# Swapping side chains in an antibody against a BrnT family toxin

The target was a BrnT family toxin: MSYLSFEWDPNKAISNKRKHGVTFDEAESVFYDEFARVISDPDGSIGEERFIIMGKSEQYNTLVVCHCYRDSDERIRIISARKAEKRERKQYEDYRYA

The starting antibody Fv, numbered sequentially along each chain: VH: QVQLVQSGAEVKKPGSSVKVSCKASGGSVLSKIVHWVRQAPGQGLEYLGYILQYYSVTNYNEKFKGRVTITADKSTSTAYMELSSLRSEDTAVYYCARGLESDDDGSFGYWGQGTMVTVSS VL: DVVMTQSPLSLPVTLGQPASISCRSSQSLEDSEGNNWLYWFQQRPGQSPRRLIYKASNRDSGVPDRFSGSGSGTDFTLKISRVEAEDVGVYYCMQHYQRPYTFGQGTKLEIK

Predicted starting complex, target first:
Amino acid sequence: MSYLSFEWDPNKAISNKRKHGVTFDEAESVFYDEFARVISDPDGSIGEERFIIMGKSEQYNTLVVCHCYRDSDERIRIISARKAEKRERKQYEDYRYA
Amino acid sequence: QVQLVQSGAEVKKPGSSVKVSCKASGGSVLSKIVHWVRQAPGQGLEYLGYILQYYSVTNYNEKFKGRVTITADKSTSTAYMELSSLRSEDTAVYYCARGLESDDDGSFGYWGQGTMVTVSS
Amino acid sequence: DVVMTQSPLSLPVTLGQPASISCRSSQSLEDSEGNNWLYWFQQRPGQSPRRLIYKASNRDSGVPDRFSGSGSGTDFTLKISRVEAEDVGVYYCMQHYQRPYTFGQGTKLEIK
Repeated sequence: MSYLSFEWDPNKAISNKRKHGVTFDEAESVFYDEFARVISDPDGSIGEERFIIMGKSEQYNTLVVCHCYRDSDERIRIISARKAEKRERKQYEDYRYA
Repeated sequence: QVQLVQSGAEVKKPGSSVKVSCKASGGSVLSKIVHWVRQAPGQGLEYLGYILQYYSVTNYNEKFKGRVTITADKSTSTAYMELSSLRSEDTAVYYCARGLESDDDGSFGYWGQGTMVTVSS
Repeated sequence: DVVMTQSPLSLPVTLGQPASISCRSSQSLEDSEGNNWLYWFQQRPGQSPRRLIYKASNRDSGVPDRFSGSGSGTDFTLKISRVEAEDVGVYYCMQHYQRPYTFGQGTKLEIK
């Protein structure tokens, strides 16, 4: 069992909750979903390499979380988080229950 | 003392493949991203791609898409770059590069010693 | 791809004199937070590249303070205030702004 540490810009967390209705505290839990999928950020990496994880949160939402890695293998900076769209949820469910 | 140690020089024929290894030693925590770059003799540097080791997520320079494969073995802290369908213009020194834990923008902070790959008939 | 153009390509310098290397990118390397994703590397003869400068102006640990980086957007400069014999080699700029990451052609610094 390995514990991850998380960080974020507090102002970004506030604006993300206002815009998407998702807290970064909830977004953390997606990183413990063993069925979560990670890809490189398809919108291109601007500077620091960014990645997208899609998975289930502890509140059973399917989230899409943009993040990058800092300092060590276990330190993750959360950049943004939103609920998955219908098509994305189906992709996750097809993988999870295949 | 952080070191990236690469596998030894190789001589290959056109059409074959080469697989270069890059192992981190020295006990320090490195970033999860391993980059690969090459340098043809007397020429500049050219980026190949990377792997995010934790999730085995890769991204390749489109110039090499279909010929380059980057993998990692997390248990041995070793990354691999394989280039297939070799041509004479693939003759180059191949480098791996990683960042350091304490460096927020630490890409390319440490480089391996380089692996010379010579492609000749 | 972002094109990185260095000048000069060959730079003979007298020991103890300053040197200046220009790097120009085909598009801005500045992100929305004001970071400029431009790196400088030194490659001594027969050696691996060594990072000197990250994010345009930040000097790596262990790099002598005679090296400095400046610039923003599309125009960047590496300066060596007093060239020493150990500075002989090829200097590369690299953009770390968008994939694929790309390098300048290199500037060969020689002592004349």

Every structure and every effect on binding described here was computed, and none was measured.

## Heavy CDR2 and the light-chain loops

The first design carried heavy L52G and ranked lower than the start, which served as the reference. The leucine had rested against target F51 and Y69, while the glycine variant could not be placed reliably on the toxin. Glycine has no side chain, so the swap probably removed useful cover from those aromatic rings.

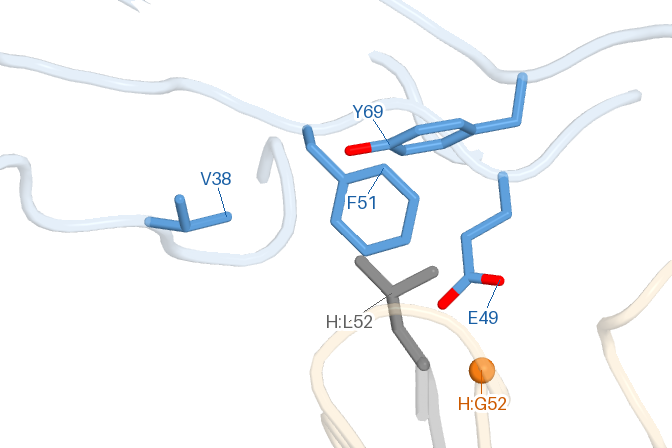
Heavy L52G beside target V38, E49, F51 and Y69, with the old side chain in gray, the new residue in orange and the target's residues in blue. Dashes in these pictures mark polar contacts in a single prediction; some don't hold up in repeat predictions, and the text doesn't count them.

Light W37L and R99Y together were predicted to diminish binding. In the reference, light W37 lay against target G47 and E48, while light R99 formed a salt bridge with target E49 and a hydrogen bond to the backbone of target D41. The variant gave no dependable model. Losing either the broad ring or the positive charge could have been responsible.

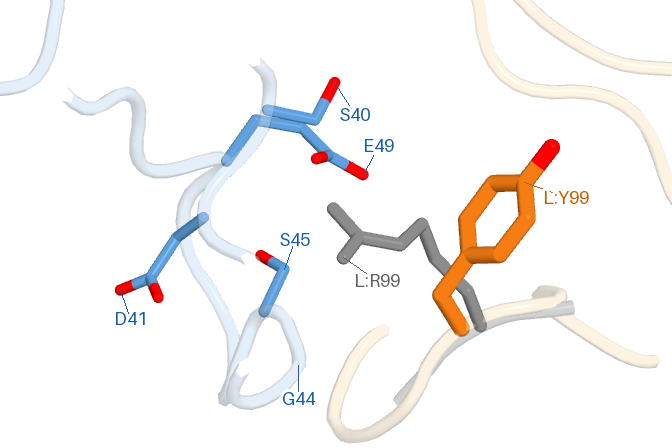
Light R99Y, laid onto the reference pose, with target S40, D41, G44, S45 and E49.

Pairing light W37Y with light Y97L also ranked lower. Light Y97 had leaned on target I46 and made a backbone-to-backbone hydrogen bond with target G47. The new binding geometry was uncertain, but both swaps shrank side chains along one target loop, which may need large aromatic surfaces.

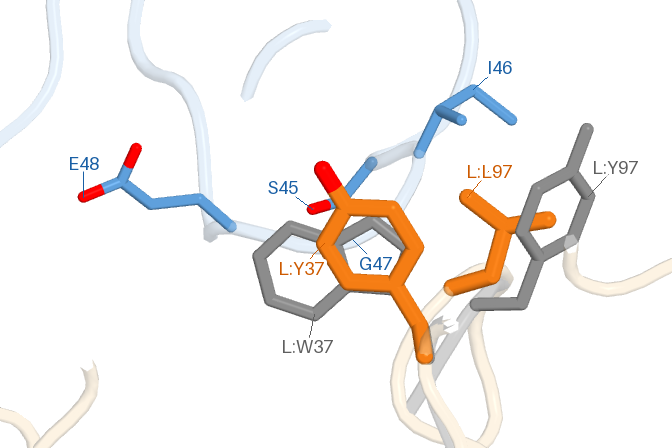
Light Y97L and W37Y, laid onto the reference pose, with target S45, I46, G47 and E48.

Heavy L52V ranked lower too, leaving the start as the reference. As with glycine, no convincing complex emerged. Valine is hydrophobic but shorter than leucine, so the two results suggested that this position needed enough reach to meet target F51 and Y69.

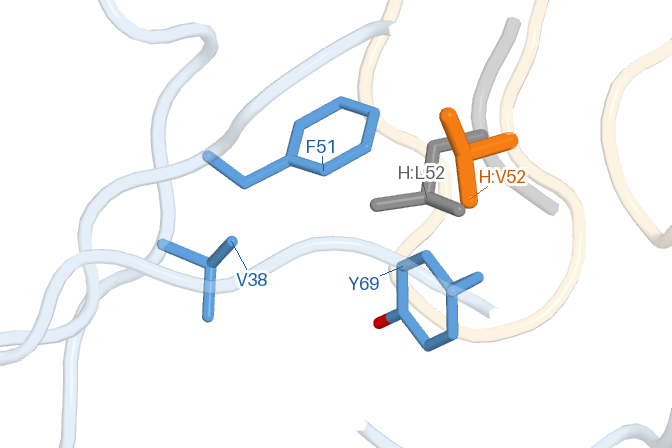
Heavy L52V with target V38, F51 and Y69.

## Heavy CDR1 and CDR3 around target D71

A design with heavy S102T and D105G ranked higher and became the reference. Heavy residue 102 went from grazing target D71 to grazing target S72, and heavy residue 105 had no stable contact before or after. These contacts did not explain the gain, although removing a negative charge may have suited this acidic site.

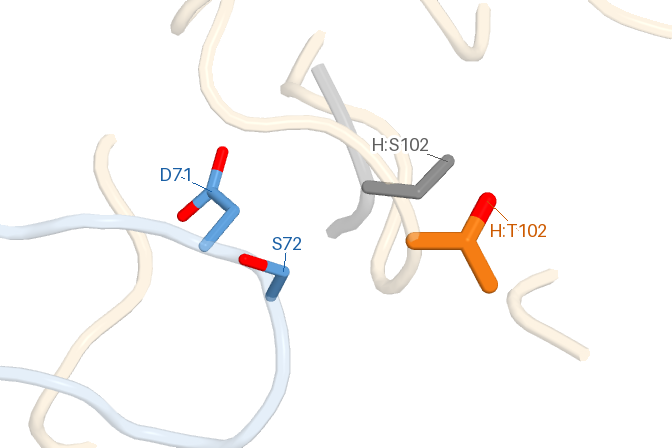
Heavy S102T with target D71 and S72.

Heavy K32P, Y54R, E101S and T102S left predicted binding about unchanged and were not kept. Proline gave up the lysine's hydrogen bond to the backbone of target D71 and sat against target Y69, S72 and D73. The arginine gained a salt bridge with target D73, heavy S101 met target D71, and heavy S102 hydrogen-bonded to target R70. New contacts, even well-matched ones, did not add up to a higher rank.

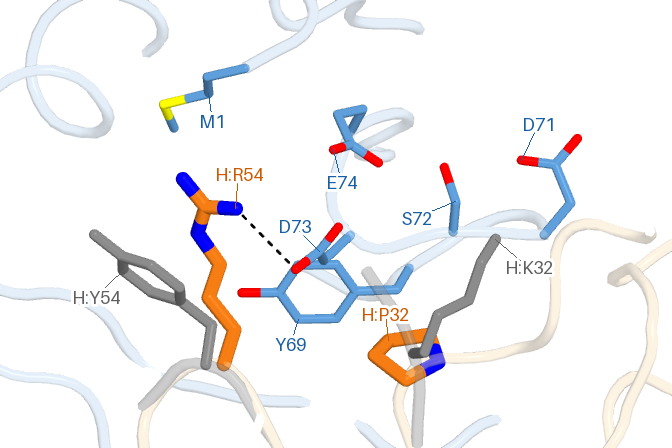
Heavy K32P and Y54R with target M1, Y69 and D71 through E74.

The single swap heavy S31F was predicted to boost binding and was carried forward. Serine had only skimmed target Y69, D71 and E74, whereas phenylalanine settled against target L4, Y69 and I76. Its ring probably covered a hydrophobic patch that the small, polar serine could not fill.

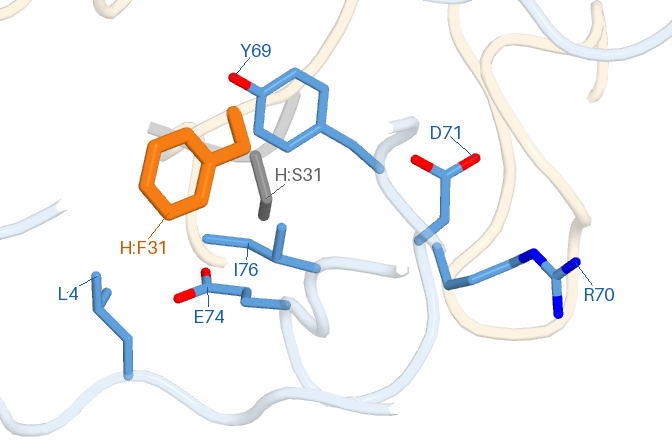
Heavy S31F among target L4, Y69, R70, D71, E74 and I76.

## Target E49 and the edges of the site

With heavy Y50K, the design ranked lower. This CDR2 tyrosine had hydrogen-bonded to target E49 and pressed against both E49 and F51. Lysine made a salt bridge with target E49 and a hydrogen bond to target S40, but lost the F51 contact. The charge pair apparently could not make up for the aromatic packing.

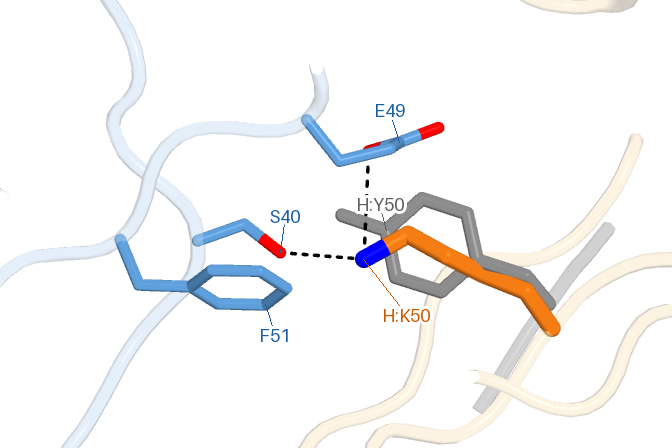
Heavy Y50K with target S40, E49 and F51.

Heavy L30I, L100K and G105S, combined with light E30L, ranked about level with the reference, which stayed in place. None of these positions had more than a glancing contact before or after. Elsewhere, heavy D104 gained a salt bridge with target R70 while heavy Y54 lost touch with target M1, changes that may have offset each other.

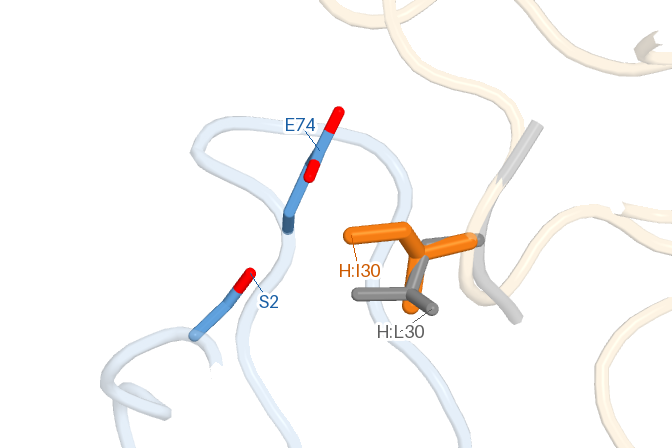
Heavy L30I with target S2 and E74.

The combination of heavy S28T, K32L and G105K with light D31I ranked far lower. Heavy S28 had hydrogen-bonded to target E74, and heavy K32 had held target D71 through a salt bridge and a bond to its backbone. The other two positions had only brushed the toxin. Disturbing those polar contacts was a possible cause, but no trustworthy pose showed what replaced them, and the design containing heavy K32P had lost the lysine without a net penalty.

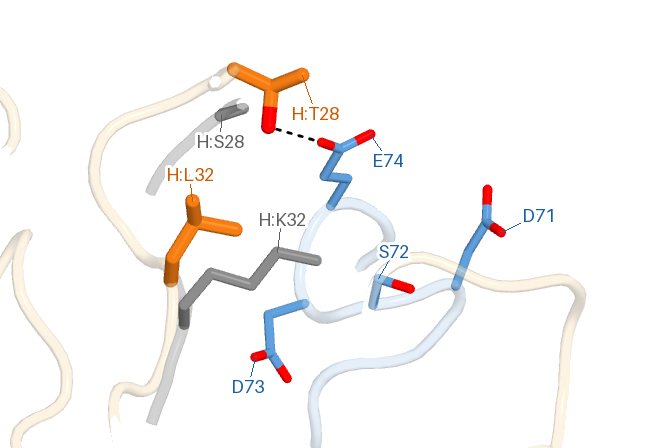
Heavy K32L and S28T with target D71, S72, D73 and E74.

## Heavy CDR2 along the target's V38 strand

Heavy Y55F with T58V was predicted to diminish binding. The ring at heavy 55 still met target V38, and heavy 58 still grazed target S40, though heavy Y54 lost its contact with target M1. Both swaps removed a hydroxyl group, but their nearly unchanged contacts left the drop unexplained.

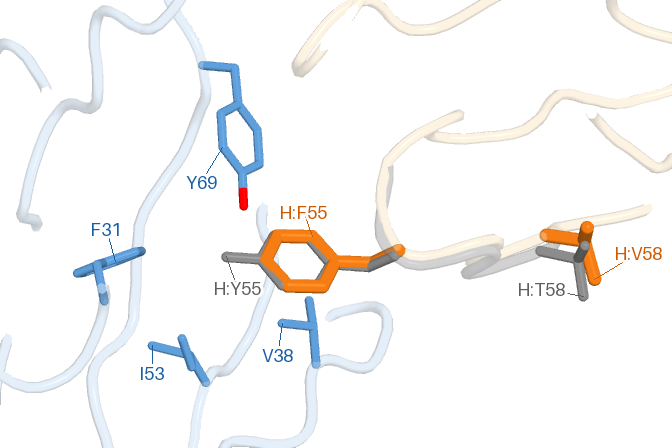
Heavy Y55F and T58V with target F31, V38, I53 and Y69.

Heavy V57L, E101G and G106H, plus light R99Y, ranked far lower. Light Y99 touched target P42 in place of the arginine's salt bridge with target E49 and hydrogen bond to target S45. Heavy Y50 also lost its hydrogen bond to E49, and heavy G101 lacked the earlier backbone bond to target S72. Heavy L57 kept target V38, I39 and F51 but lost S40. Weaker polar bonding around target E49 was a plausible cause, though no swap was tested alone.

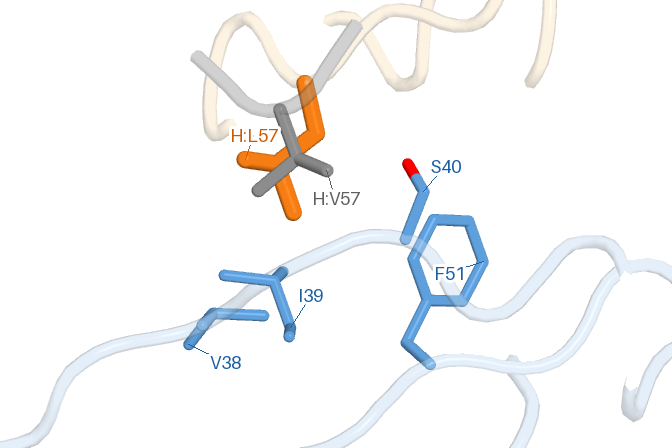
Heavy V57L with target V38, I39, S40 and F51.

## Heavy CDR3 and the surrounding loops

Heavy V29S, T58S, L100K and T102G were together predicted to boost binding, and this design became the reference. All the new residues made only faint contact: heavy S29 with target E74, heavy S58 with target S40, and heavy K100 and G102 with target D71 and S72. A positive charge and a more flexible backbone might have suited that acidic loop. However, heavy L100K had also appeared in a design that ranked level, and the contacts singled out no swap.

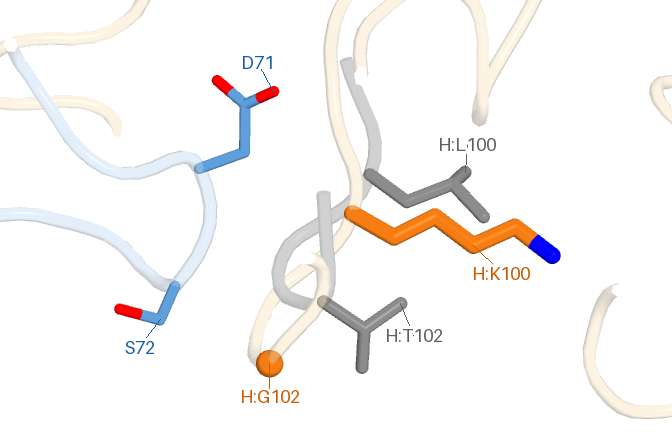
Heavy L100K and T102G with target D71 and S72.

A design carrying heavy S29K, V57M and D103K with light Y101N ranked far lower. Heavy V57 had fitted against target V38, I39, S40 and F51, and light Y101 had both touched and hydrogen-bonded to target E49. Heavy S29 and D103 had been peripheral. The longer methionine or the shorter asparagine may have spoiled a close fit, but the complex was too uncertain to tell.

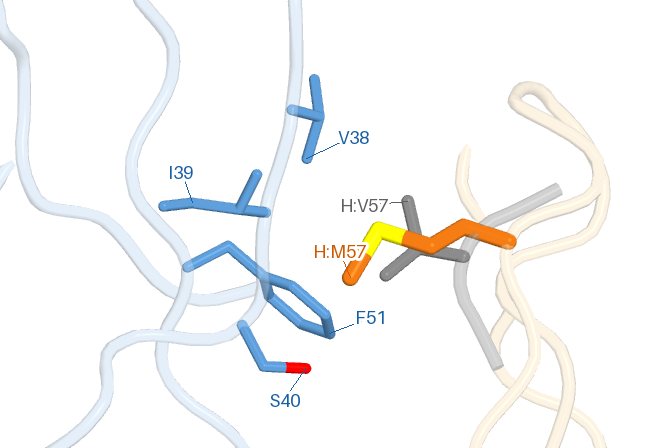
Heavy V57M with target V38, I39, S40 and F51.

Heavy K100F with S107T ranked lower. Phenylalanine only skirted target D71, much as lysine had, and heavy 107 still made no lasting contact. Elsewhere, light R99 gained a hydrogen bond to target S45, while heavy F31 lost its packing against target I76. That loss, or the missing positive charge near target D71, may have contributed.

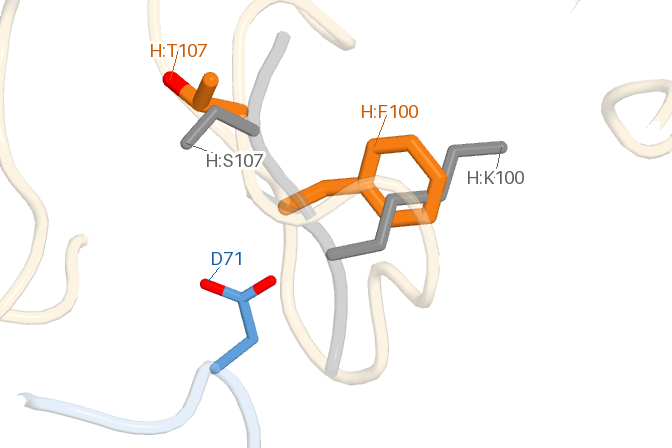
Heavy K100F and S107T with target D71.

## The interface as a whole

The best design overall carried heavy V29S, S31F, T58S, L100K, S102G (by way of threonine) and D105G, with the light chain unchanged. It ranked far higher than the start, and its interface was predicted with moderate confidence.

Its sequence: VH: QVQLVQSGAEVKKPGSSVKVSCKASGGSSLFKIVHWVRQAPGQGLEYLGYILQYYSVSNYNEKFKGRVTITADKSTSTAYMELSSLRSEDTAVYYCARGKEGDDGGSFGYWGQGTMVTVSS VL: DVVMTQSPLSLPVTLGQPASISCRSSQSLEDSEGNNWLYWFQQRPGQSPRRLIYKASNRDSGVPDRFSGSGSGTDFTLKISRVEAEDVGVYYCMQHYQRPYTFGQGTKLEIK

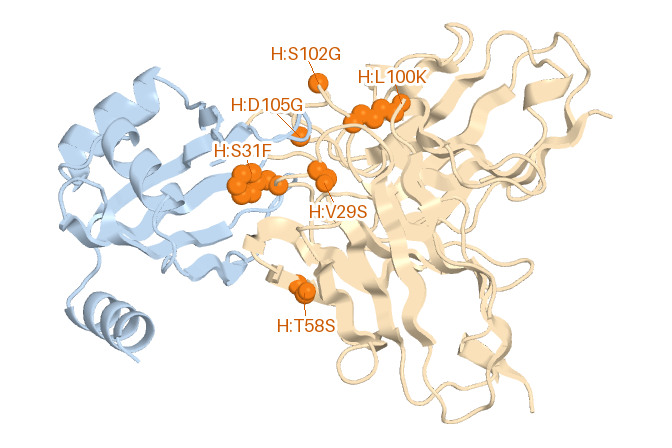
The whole final complex, with the target in pale blue, the binder in pale orange and the side chains that differ from the start as orange spheres.

The predictions favored hydrophobic cover over the target's strands. The clearest evidence came from single swaps: an aromatic ring at heavy 31 for target L4, Y69 and I76, leucine's reach at heavy 52 for target F51 and Y69, and tyrosine at heavy 50 for target E49 and F51. Heavy Y55 and V57 extended that cover to target V38.

In the modelled complex, the target's loops called for more polar partners. Target E49 met a positive charge from light R99 and hydrogen bonds from heavy Y50 and light Y101. Light W37, H96 and Y97 lined target I46 through E48 with rings and bonds to the target's backbone, while heavy S28 and K32 hydrogen-bonded to target E74 and the D71 backbone, respectively.

The predictions argued against shortening heavy L52 or trading the ring of heavy Y50 for lysine. Less directly, since the swaps came in groups, they also favored keeping heavy V57, light R99 and the large rings of light W37, Y97 and Y101.